Client: The target is an LXG domain-containing protein from Secundilactobacillus: MKPNNMASYLPVLTQIIENTDKTGGEMNADFEQLRQAIDQDQVAGLGTETLTTIKATFQKGTDTYTQNLNQLQQASVPVRILGKHKQLVSAYRNYAEACQAMVNAIDPEQQTVDVEAFDTSEHEQENMMEKVTNAAQRIMATVM

The starting antibody Fv, numbered sequentially along each chain, is: VH: EVKLLESGPGLVQPSQTLSLTCTVSGFKLSRYGMSWVRQPPGKGLEWIAAIDNDGDKYYNSALKSRLSINRDTSKSQVFLKMNSLQTEDTAIYFCTRSLLFLPPLYWGPGTMVTVSS VL: DIQMTQSPPSLSASLGDKVTITCQASQDISIFLAWYQQKPGKAPRQLIRYASQLTLGTPSRFSGSGSGRDFSFSISNVASEDIASYYCLQYRSPYTFGAGTKLEIK

Modelled complex:
């Protein structure tokens, strides 16, 4: 891929970082509701309609993250930061996959959550978001 | 859902120390940068201090010797101290939030500080 | 520290005009410049970052350009709701605001 100037790359990076933050914020209320129910062993008490809504919220967020990943993969990347951009893409892919694993742990029809899968996904999301943040900061340290 | 609210003493005397608090909700402080920006009446904006998501601190060089920024992430609070107040420190003081390396996007409504004897 | 020289300090326009505000940095700041709007009694609102990228929700009649040390900000088709003060902010190291431009409608 041919390198481009930073002026075309930085807006893409920024839009994805901000969109990731906004999307996470939009899901937070549903996450806290489900997390509390899991911790209190009361998931069935939420009911099928609530669990379906929560799962749909998380799926919408995960679809947004998958779209962000595609945009990162298609970005025109300056040569100076190509290696750092690859690290960002790898971390972001793992983040999006962890988010999909959390969606998959929710079963509204059975009124259950696979708690082990949910907890593993939550931990992996935290780890991968830290790596995404660090990769973005390393890119910025190079160009600022 | 993101909310920032500044609080402070209102009226203080010259030579005293200003203590301001920014109380936040709707996000975890450990993930964001926070700044203080002031505006004297009828005048422009002046950045004062920042603390980034890693806890590293940055100060306006003209004010640095009088400033201290701190945070308590468990209480969702950011603090500003300014020593040796003078009348030219009279201003509205704003708390702001930034995502990583980006410029401030969210601002509190500000709190007025009047330095007068 | 990086100094920002913003001009003009005030500007008077008619509805429908195009107005332009400039900022000059004391050293190279690449594209790390933002523009803010502040209405009386309110907190500033970010309009533009990276010199020319509109922040989400910024009307398209606002535009920015420049790189290095010289930057401009324009409002096309000025409307009554654009009565405000406007500030540039360099954010390369760490933050410096311009002195501001007060826009009035005549």
């Amino acid at each position: 891929m041919k390198p481009n100037n930073m002026a075309s790359y930085l807006p893409v990076l920024t839009q994805i970082i901000e969109n990731t933050d906004k999307t996470g914020g939009e899901m937070n209320a549903d996450f806290e509701q489900l997390r509390q129910a899991i911790d209190q062993d009361q998931v069935a008490g939420l009911g099928t309609e609530t669990l379906t809504t929560i799962k749909a919220t998380f799926q919408k967020g995960t679809d947004t993250y998958t779209q962000n990943l595609n945009q990162l993969q298609q970005a025109s990347v300056p040569v100076r930061i190509l290696g750092k951009h690859k690290q960002l893409v790898s971390a972001y892919r793992n983040y999006a996959e962890a988010c999909q694993a959390m969606v998959n742990a929710i079963d509204p029809e059975q009124q259950t959550v696979d708690v082990e899968a949910f907890d593993t996904s939550e931990h992996e999301q935290e780890n991968m978001m830290e790596k995404v943040t660090n990769a973005a900061q390393r890119i910025m340290a190079t160009v600022m | 859902e993101v909310k920032l609210l500044e609080s402070g003493p209102g009226l203080v005397q010259p030579s005293q120390t200003l203590s301001l608090t920014c109380t936040v909700s709707g996000f975890k402080l450990s993930r964001y940068g926070m700044s203080w920006v002031r505006q004297p009446p009828g005048k422009g904006l002046e950045w004062i201090a920042a603390i980034d998501n890693d806890g590293d601190k940055y100060y306006n060089s003209a004010l640095k010797s009088r400033l201290s920024i701190n945070r308590d992430t468990s209480k969702s609070q950011v603090f500003l101290k300014m020593n040796s107040l003078q009348t030219e420190d009279t201003a509205i003081y704003f708390c702001t939030r930034s995502l990583l390396f980006l410029p401030p996007l969210y601002w509190g409504p500000g709190t007025m500080v009047t330095v007068s004897s | 520290d990086i100094q920002m020289t913003q001009s003009p300090p005030s500007l008077s326009a008619s509805l429908g005009d195009k107005v332009t505000i400039t900022c000059q940095a004391s050293q190279d700041i690449s594209i790390f410049l933002a523009w803010y709007q502040q209405k009386p009694g309110k907190a500033p609102r970010q309009l533009i970052r990276y010199a020319s990228q509109l922040t989400l929700g910024t009307p398209s009649r606002f535009s920015g350009s420049g790189s290095g040390r010289d930057f401009s900000f324009s409002i096309s088709n000025v409307a009554s709701e654009d009565i405000a003060s406007y500030y540039c902010l360099q954010y390369r190291s760490p933050y410096t605001f311009g002195a501001g431009t007060k826009l009035e409608i005549k």

Consultant: All structures and binding outcomes here are computer predictions, not measurements.

Client: What does L:Phe32 to Tyr do, in the light chain's CDR-L1?

Consultant: The mutant is a poorer predicted binder. Phenylalanine rests against target Leu10, Met140, Val143 and Met144, while tyrosine keeps only Leu10 and Met144. The added hydroxyl may shift the ring on this nonpolar patch. The starting design remains the baseline.

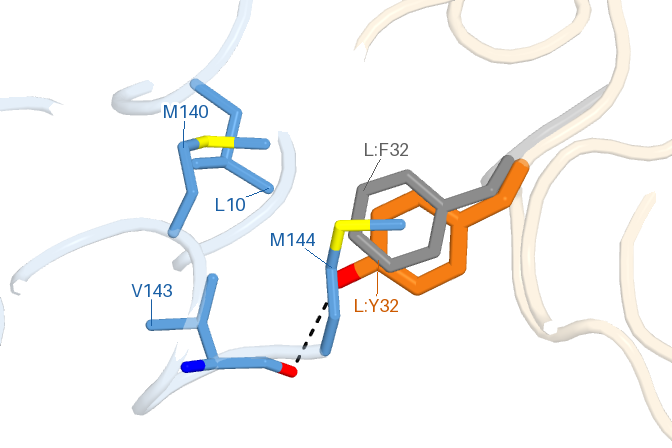
L:Phe32 to Tyr beside target Leu10, Met140, Val143 and Met144, with the old side chain gray, the new orange and the target blue. Dashes in these pictures mark polar contacts in a single prediction; the text follows the consensus of the predictions, so the two can differ.

Client: What about H:Leu100 to Ala and H:Leu102 to Ile in the heavy chain, with L:Gln53 to Asp and L:Pro94 to Gly?

Consultant: Predicted affinity is lower, and the pose shifts. In CDR-H3, H:Leu100 lies against target Ile17, Thr133 and Gln137, whereas alanine only grazes Met140. H:Ile102 trades target Thr14 and Glu18 for Met140. L:Asp53 still meets target Pro11, and L:Gly94 makes no lasting contact. Losing leucine's bulk may hurt, but no mutation is isolated.

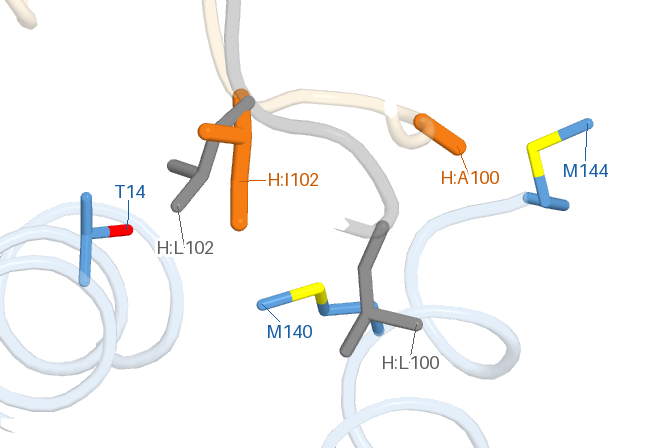
H:Leu100 to Ala and H:Leu102 to Ile near target Thr14, Met140 and Met144, with the old binder overlaid on the new pose.

Client: And H:Leu102 to Ile with L:Ser30 to Asn, L:Phe32 to Glu and L:Thr55 to Pro?

Consultant: This mutant ranks higher and becomes the baseline. H:Ile102 keeps target Thr14 but loses Glu18, which L:Pro55 now brushes. L:Asn30 reaches target Met144, the only contact L:Glu32 retains, so the aromatic ring appears dispensable here. Meanwhile, H:Phe101 gains target Thr14 and Ala136. That packing may help, though credit belongs to the whole set.

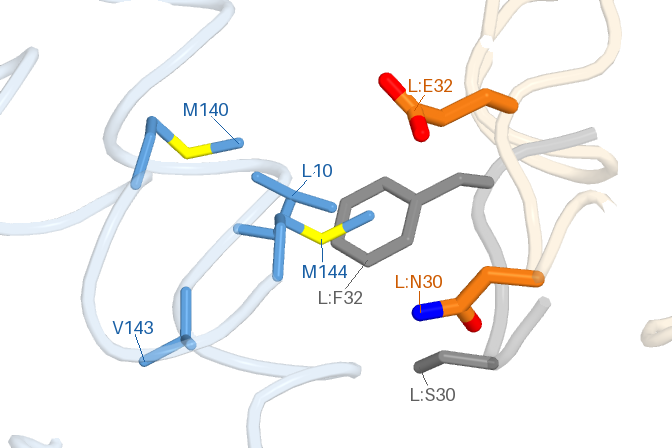
L:Phe32 to Glu and L:Ser30 to Asn beside target Leu10, Met140, Val143 and Met144.

Client: How does H:Pro104 to Leu fare?

Consultant: It is predicted to bind better and is carried forward. Neither residue holds a target contact, but H:Phe101 picks up target Gln137 while L:Tyr50 loses Leu10. Removing proline's backbone constraint may let CDR-H3 settle differently.

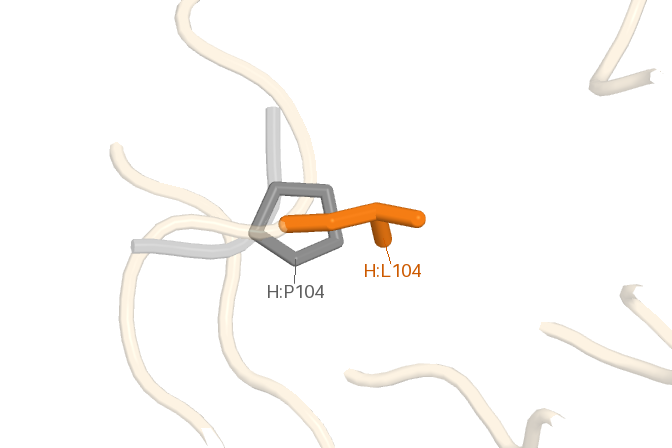
H:Pro104 to Leu, with no target residue close enough to show.

Client: Suppose we combine H:Arg97 to Gln, H:Leu100 to Trp, H:Ile102 to Thr and L:Arg92 to Lys?

Consultant: The combination ranks lower than the baseline. Tryptophan adds target Ala136 and Met140 to its contacts, but neutral H:Gln97 loses the salt bridge to target Asp21. H:Thr102 lets go of target Thr14, and L:Lys92 loses a faint touch on Met144. These losses plausibly outweigh the larger ring's packing.

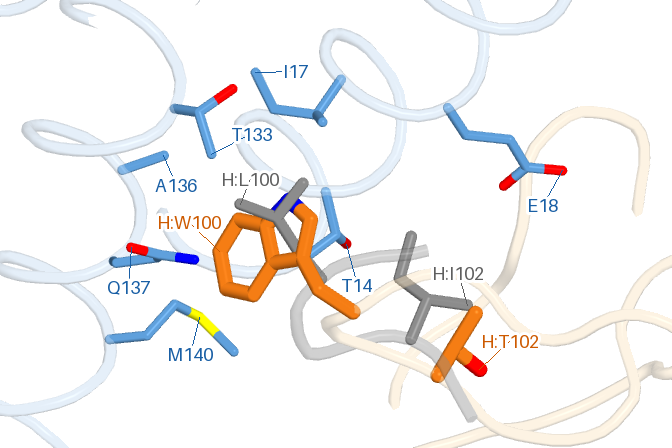
H:Leu100 to Trp and H:Ile102 to Thr near target Thr14, Thr133, Ala136, Gln137 and Met140.

Client: What about L:Ala51 to Ser?

Consultant: Predicted affinity is about the same, so the baseline stands. Neither side chain at this CDR-L2 position engages the target steadily.

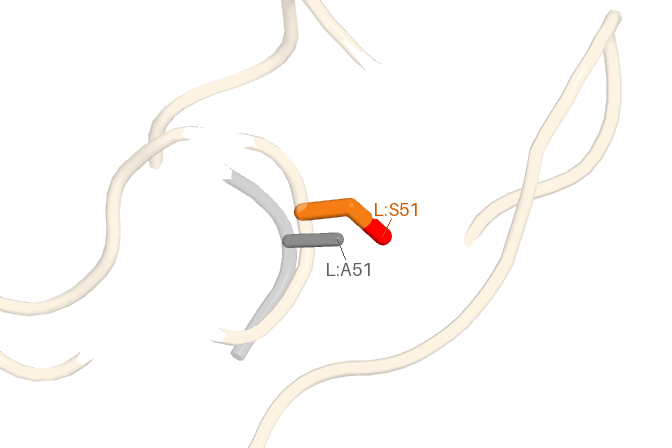
L:Ala51 to Ser, with no target residue in range.

Client: And L:Leu54 to Thr?

Consultant: It ranks about level, and leucine stays. Both residues hydrogen-bond to target Gln15 through the backbone, which may leave the side chain little to do.

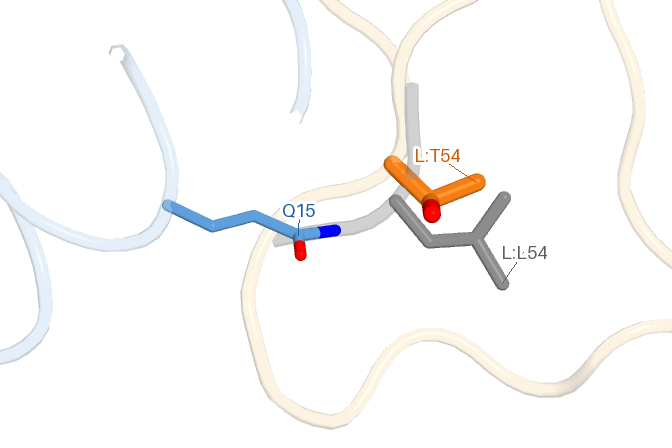
L:Leu54 to Thr beside target Gln15.

Client: What happens with H:Leu99 to Gly, L:Ile31 to Tyr, L:Leu56 to Ile and L:Arg92 to Leu?

Consultant: This is a far poorer predicted binder. Glycine gives up the packing of H:Leu99 against target Ile17, Glu18 and Asp21, and nearby H:Phe101 loses Leu13 and Thr14. L:Tyr31 and L:Leu92 both miss target Met144. L:Ile56 stays against target Glu18 and Asn19 but lacks the backbone hydrogen bond to Glu18. A looser CDR-H3 is one possible cause among several.

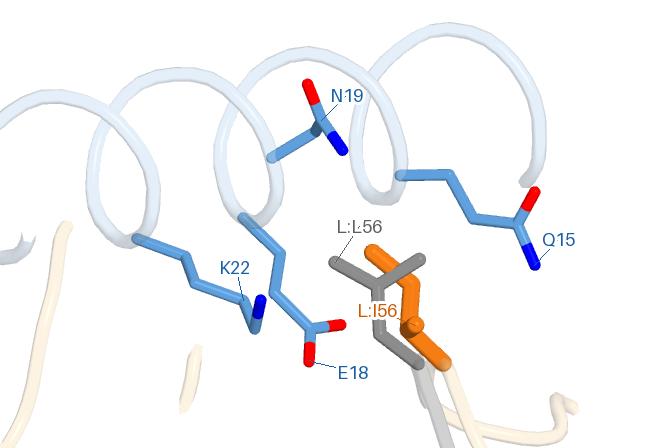
L:Leu56 to Ile beside target Gln15, Glu18, Asn19 and Lys22.

Client: How about L:Gln53 to His?

Consultant: It is predicted to bind worse. In CDR-L2, glutamine sits against target Pro11 and hydrogen-bonds to Thr14. Histidine keeps Pro11 and adds Leu10 but loses that bond, suggesting that the flexible amide reaches the threonine more readily than a ring does.

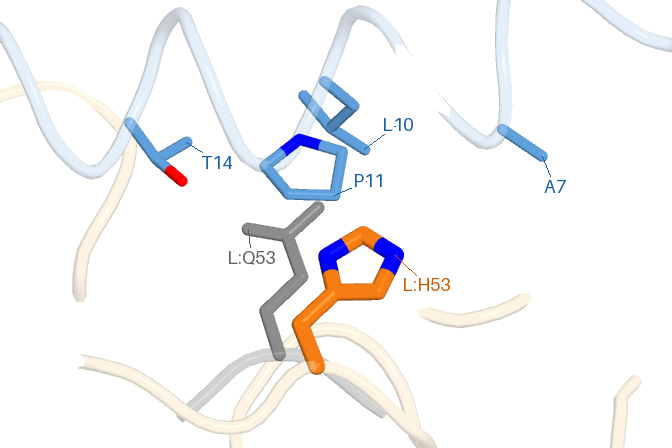
L:Gln53 to His near target Ala7, Leu10, Pro11 and Thr14.

Client: And L:Pro55 to Asp?

Consultant: Predicted affinity is lower. Where proline lightly touches target Glu18, aspartate brings one negative charge close to another, so repulsion is the likely reason. H:Ile102 also loses target Thr14.

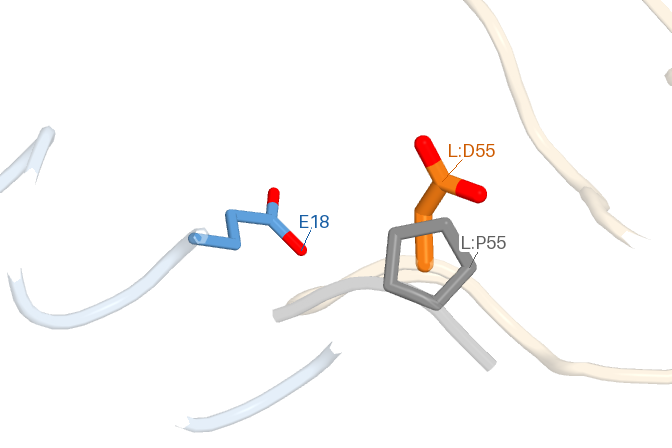
L:Pro55 to Asp beside target Glu18.

Client: What does L:Leu54 to Ile do?

Consultant: The ranking is essentially unchanged, and the baseline is kept. The backbone hydrogen bond to target Gln15 disappears, so it probably contributes little.

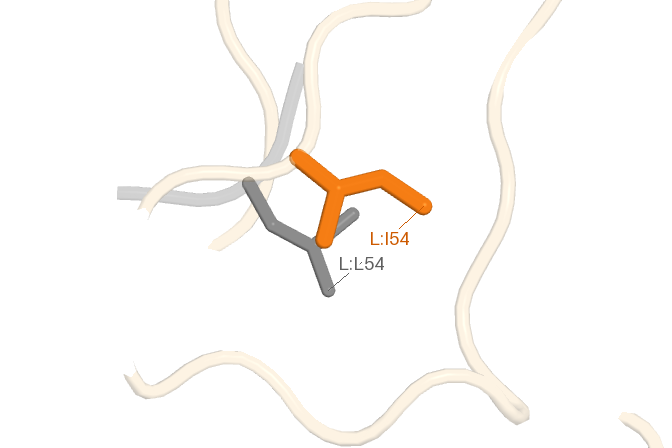
L:Leu54 to Ile, with no target residue near enough to draw.

Client: What about L:Asn30 to Gly, L:Arg49 to Lys, L:Leu54 to Gly and L:Pro55 to Asp together?

Consultant: That mutant ranks far lower. L:Lys49 preserves the framework salt bridge to target Glu18, but L:Asp55 again puts a like charge beside it. L:Gly30 loses a light contact with target Met144, and L:Gly54 merely skims Gln15. The drop exceeds that for aspartate alone, so the other mutations probably add a cost, perhaps through glycine's flexibility.

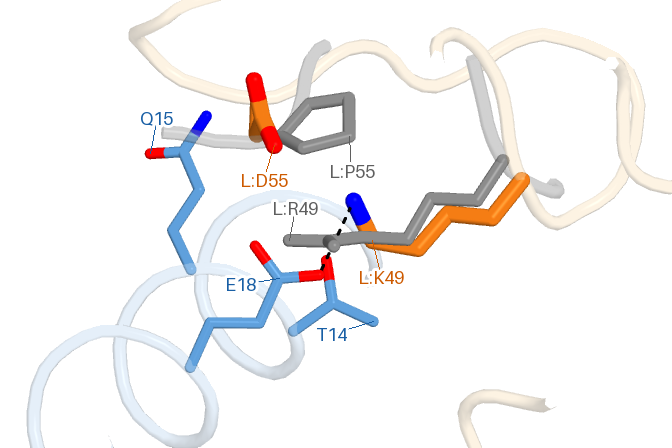
L:Arg49 to Lys and L:Pro55 to Asp near target Thr14, Gln15 and Glu18.

Client: And H:Leu99 to Asn, H:Phe101 to Thr, H:Tyr106 to Phe and L:Arg92 to Lys?

Consultant: It is predicted to bind far worse. H:Phe101 spans two helical stretches of the target, touching Leu13, Thr14, Ala136, Gln137 and Met140, whereas threonine reaches only Ile17 and Met140. H:Asn99 replaces leucine's packing with a hydrogen bond to target Asp21. H:Phe106 and L:Lys92 lose marginal contacts. The reduced hydrophobic surface is a likely cause, though the effects cannot be separated.

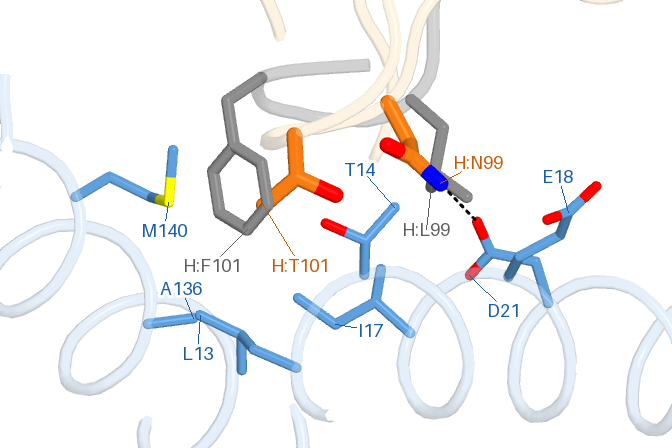
H:Phe101 to Thr and H:Leu99 to Asn near target Leu13, Thr14, Ile17, Asp21, Ala136 and Met140.

Client: How do H:Tyr32 to Arg, L:Asn30 to Glu, L:Gln53 to Ile and L:Arg92 to Tyr fare?

Consultant: Together they give a poorer predicted binder. In CDR-H1, H:Arg32 turns a hydrogen bond with target Asp21 into a salt bridge, and in CDR-L1, L:Glu30 bonds to the backbone of target Met1 and Lys2. L:Tyr92 has no stable contact. Like histidine, L:Ile53 gains target Leu10 but forfeits the Thr14 hydrogen bond, a loss the new polar contacts may not repay.

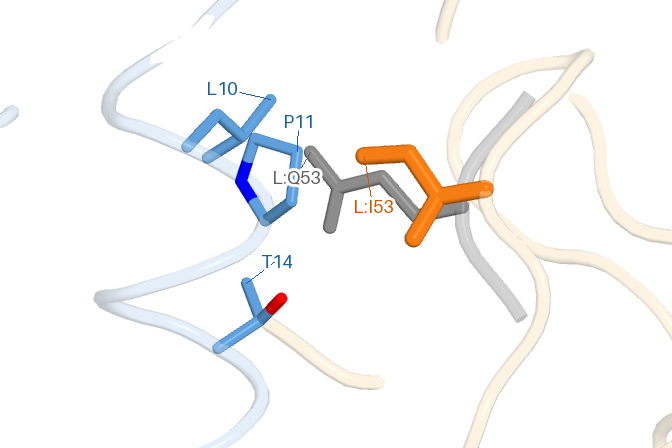
L:Gln53 to Ile beside target Leu10, Pro11 and Thr14.

Client: What about H:Leu99 to Val?

Consultant: Predicted affinity is higher, making this the new baseline. The shorter valine keeps target Asp21 and releases Ile17 and Glu18. H:Ile102 takes up both, and H:Phe101 also gains Ile17. Valine may leave its neighbors room while still packing, as glycine and asparagine do not. Similar neighbor contacts appear in poorer mutants, however, so they are not the whole explanation.

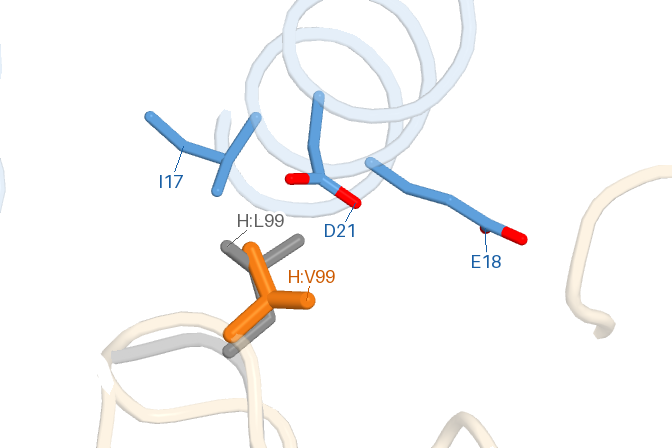
H:Leu99 to Val beside target Ile17, Glu18 and Asp21.

Client: Which design is best overall?

Consultant: This one, which ranks far higher than the start and has a confidently predicted interface. It carries H:Leu99 to Val, H:Leu102 to Ile, H:Pro104 to Leu, L:Ser30 to Asn, L:Phe32 to Glu and L:Thr55 to Pro: VH: EVKLLESGPGLVQPSQTLSLTCTVSGFKLSRYGMSWVRQPPGKGLEWIAAIDNDGDKYYNSALKSRLSINRDTSKSQVFLKMNSLQTEDTAIYFCTRSVLFIPLLYWGPGTMVTVSS VL: DIQMTQSPPSLSASLGDKVTITCQASQDINIELAWYQQKPGKAPRQLIRYASQLPLGTPSRFSGSGSGRDFSFSISNVASEDIASYYCLQYRSPYTFGAGTKLEIK

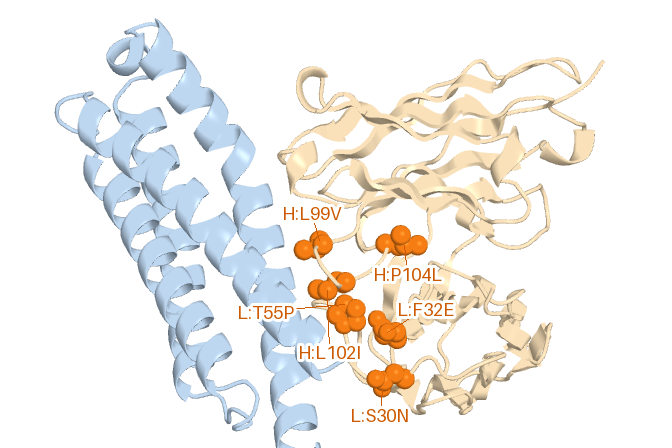
The final complex, with the target pale blue, the binder pale orange and the changed side chains as orange spheres.

Client: So what does this target want from a binder?

Consultant: The predictions favor a hydrophobic CDR-H3 across the target's helical surface around Thr14, Ile17, Gln137 and Met140. That means compact H:Val99, aliphatic H:Leu100 and H:Ile102, and aromatic H:Phe101, with H:Leu104 in place of proline.

Around that core, they favor positive charges and hydrogen-bond partners: H:Arg97 and H:Tyr32 for target Asp21, L:Arg49 for target Glu18, and the L:Gln53 amide for target Thr14. L:Ala51 and L:Leu54 tolerate modest changes. They disfavor an acid beside target Glu18, tyrosine in place of L:Phe32, and combinations that strip side-chain bulk from CDR-H3's contact positions.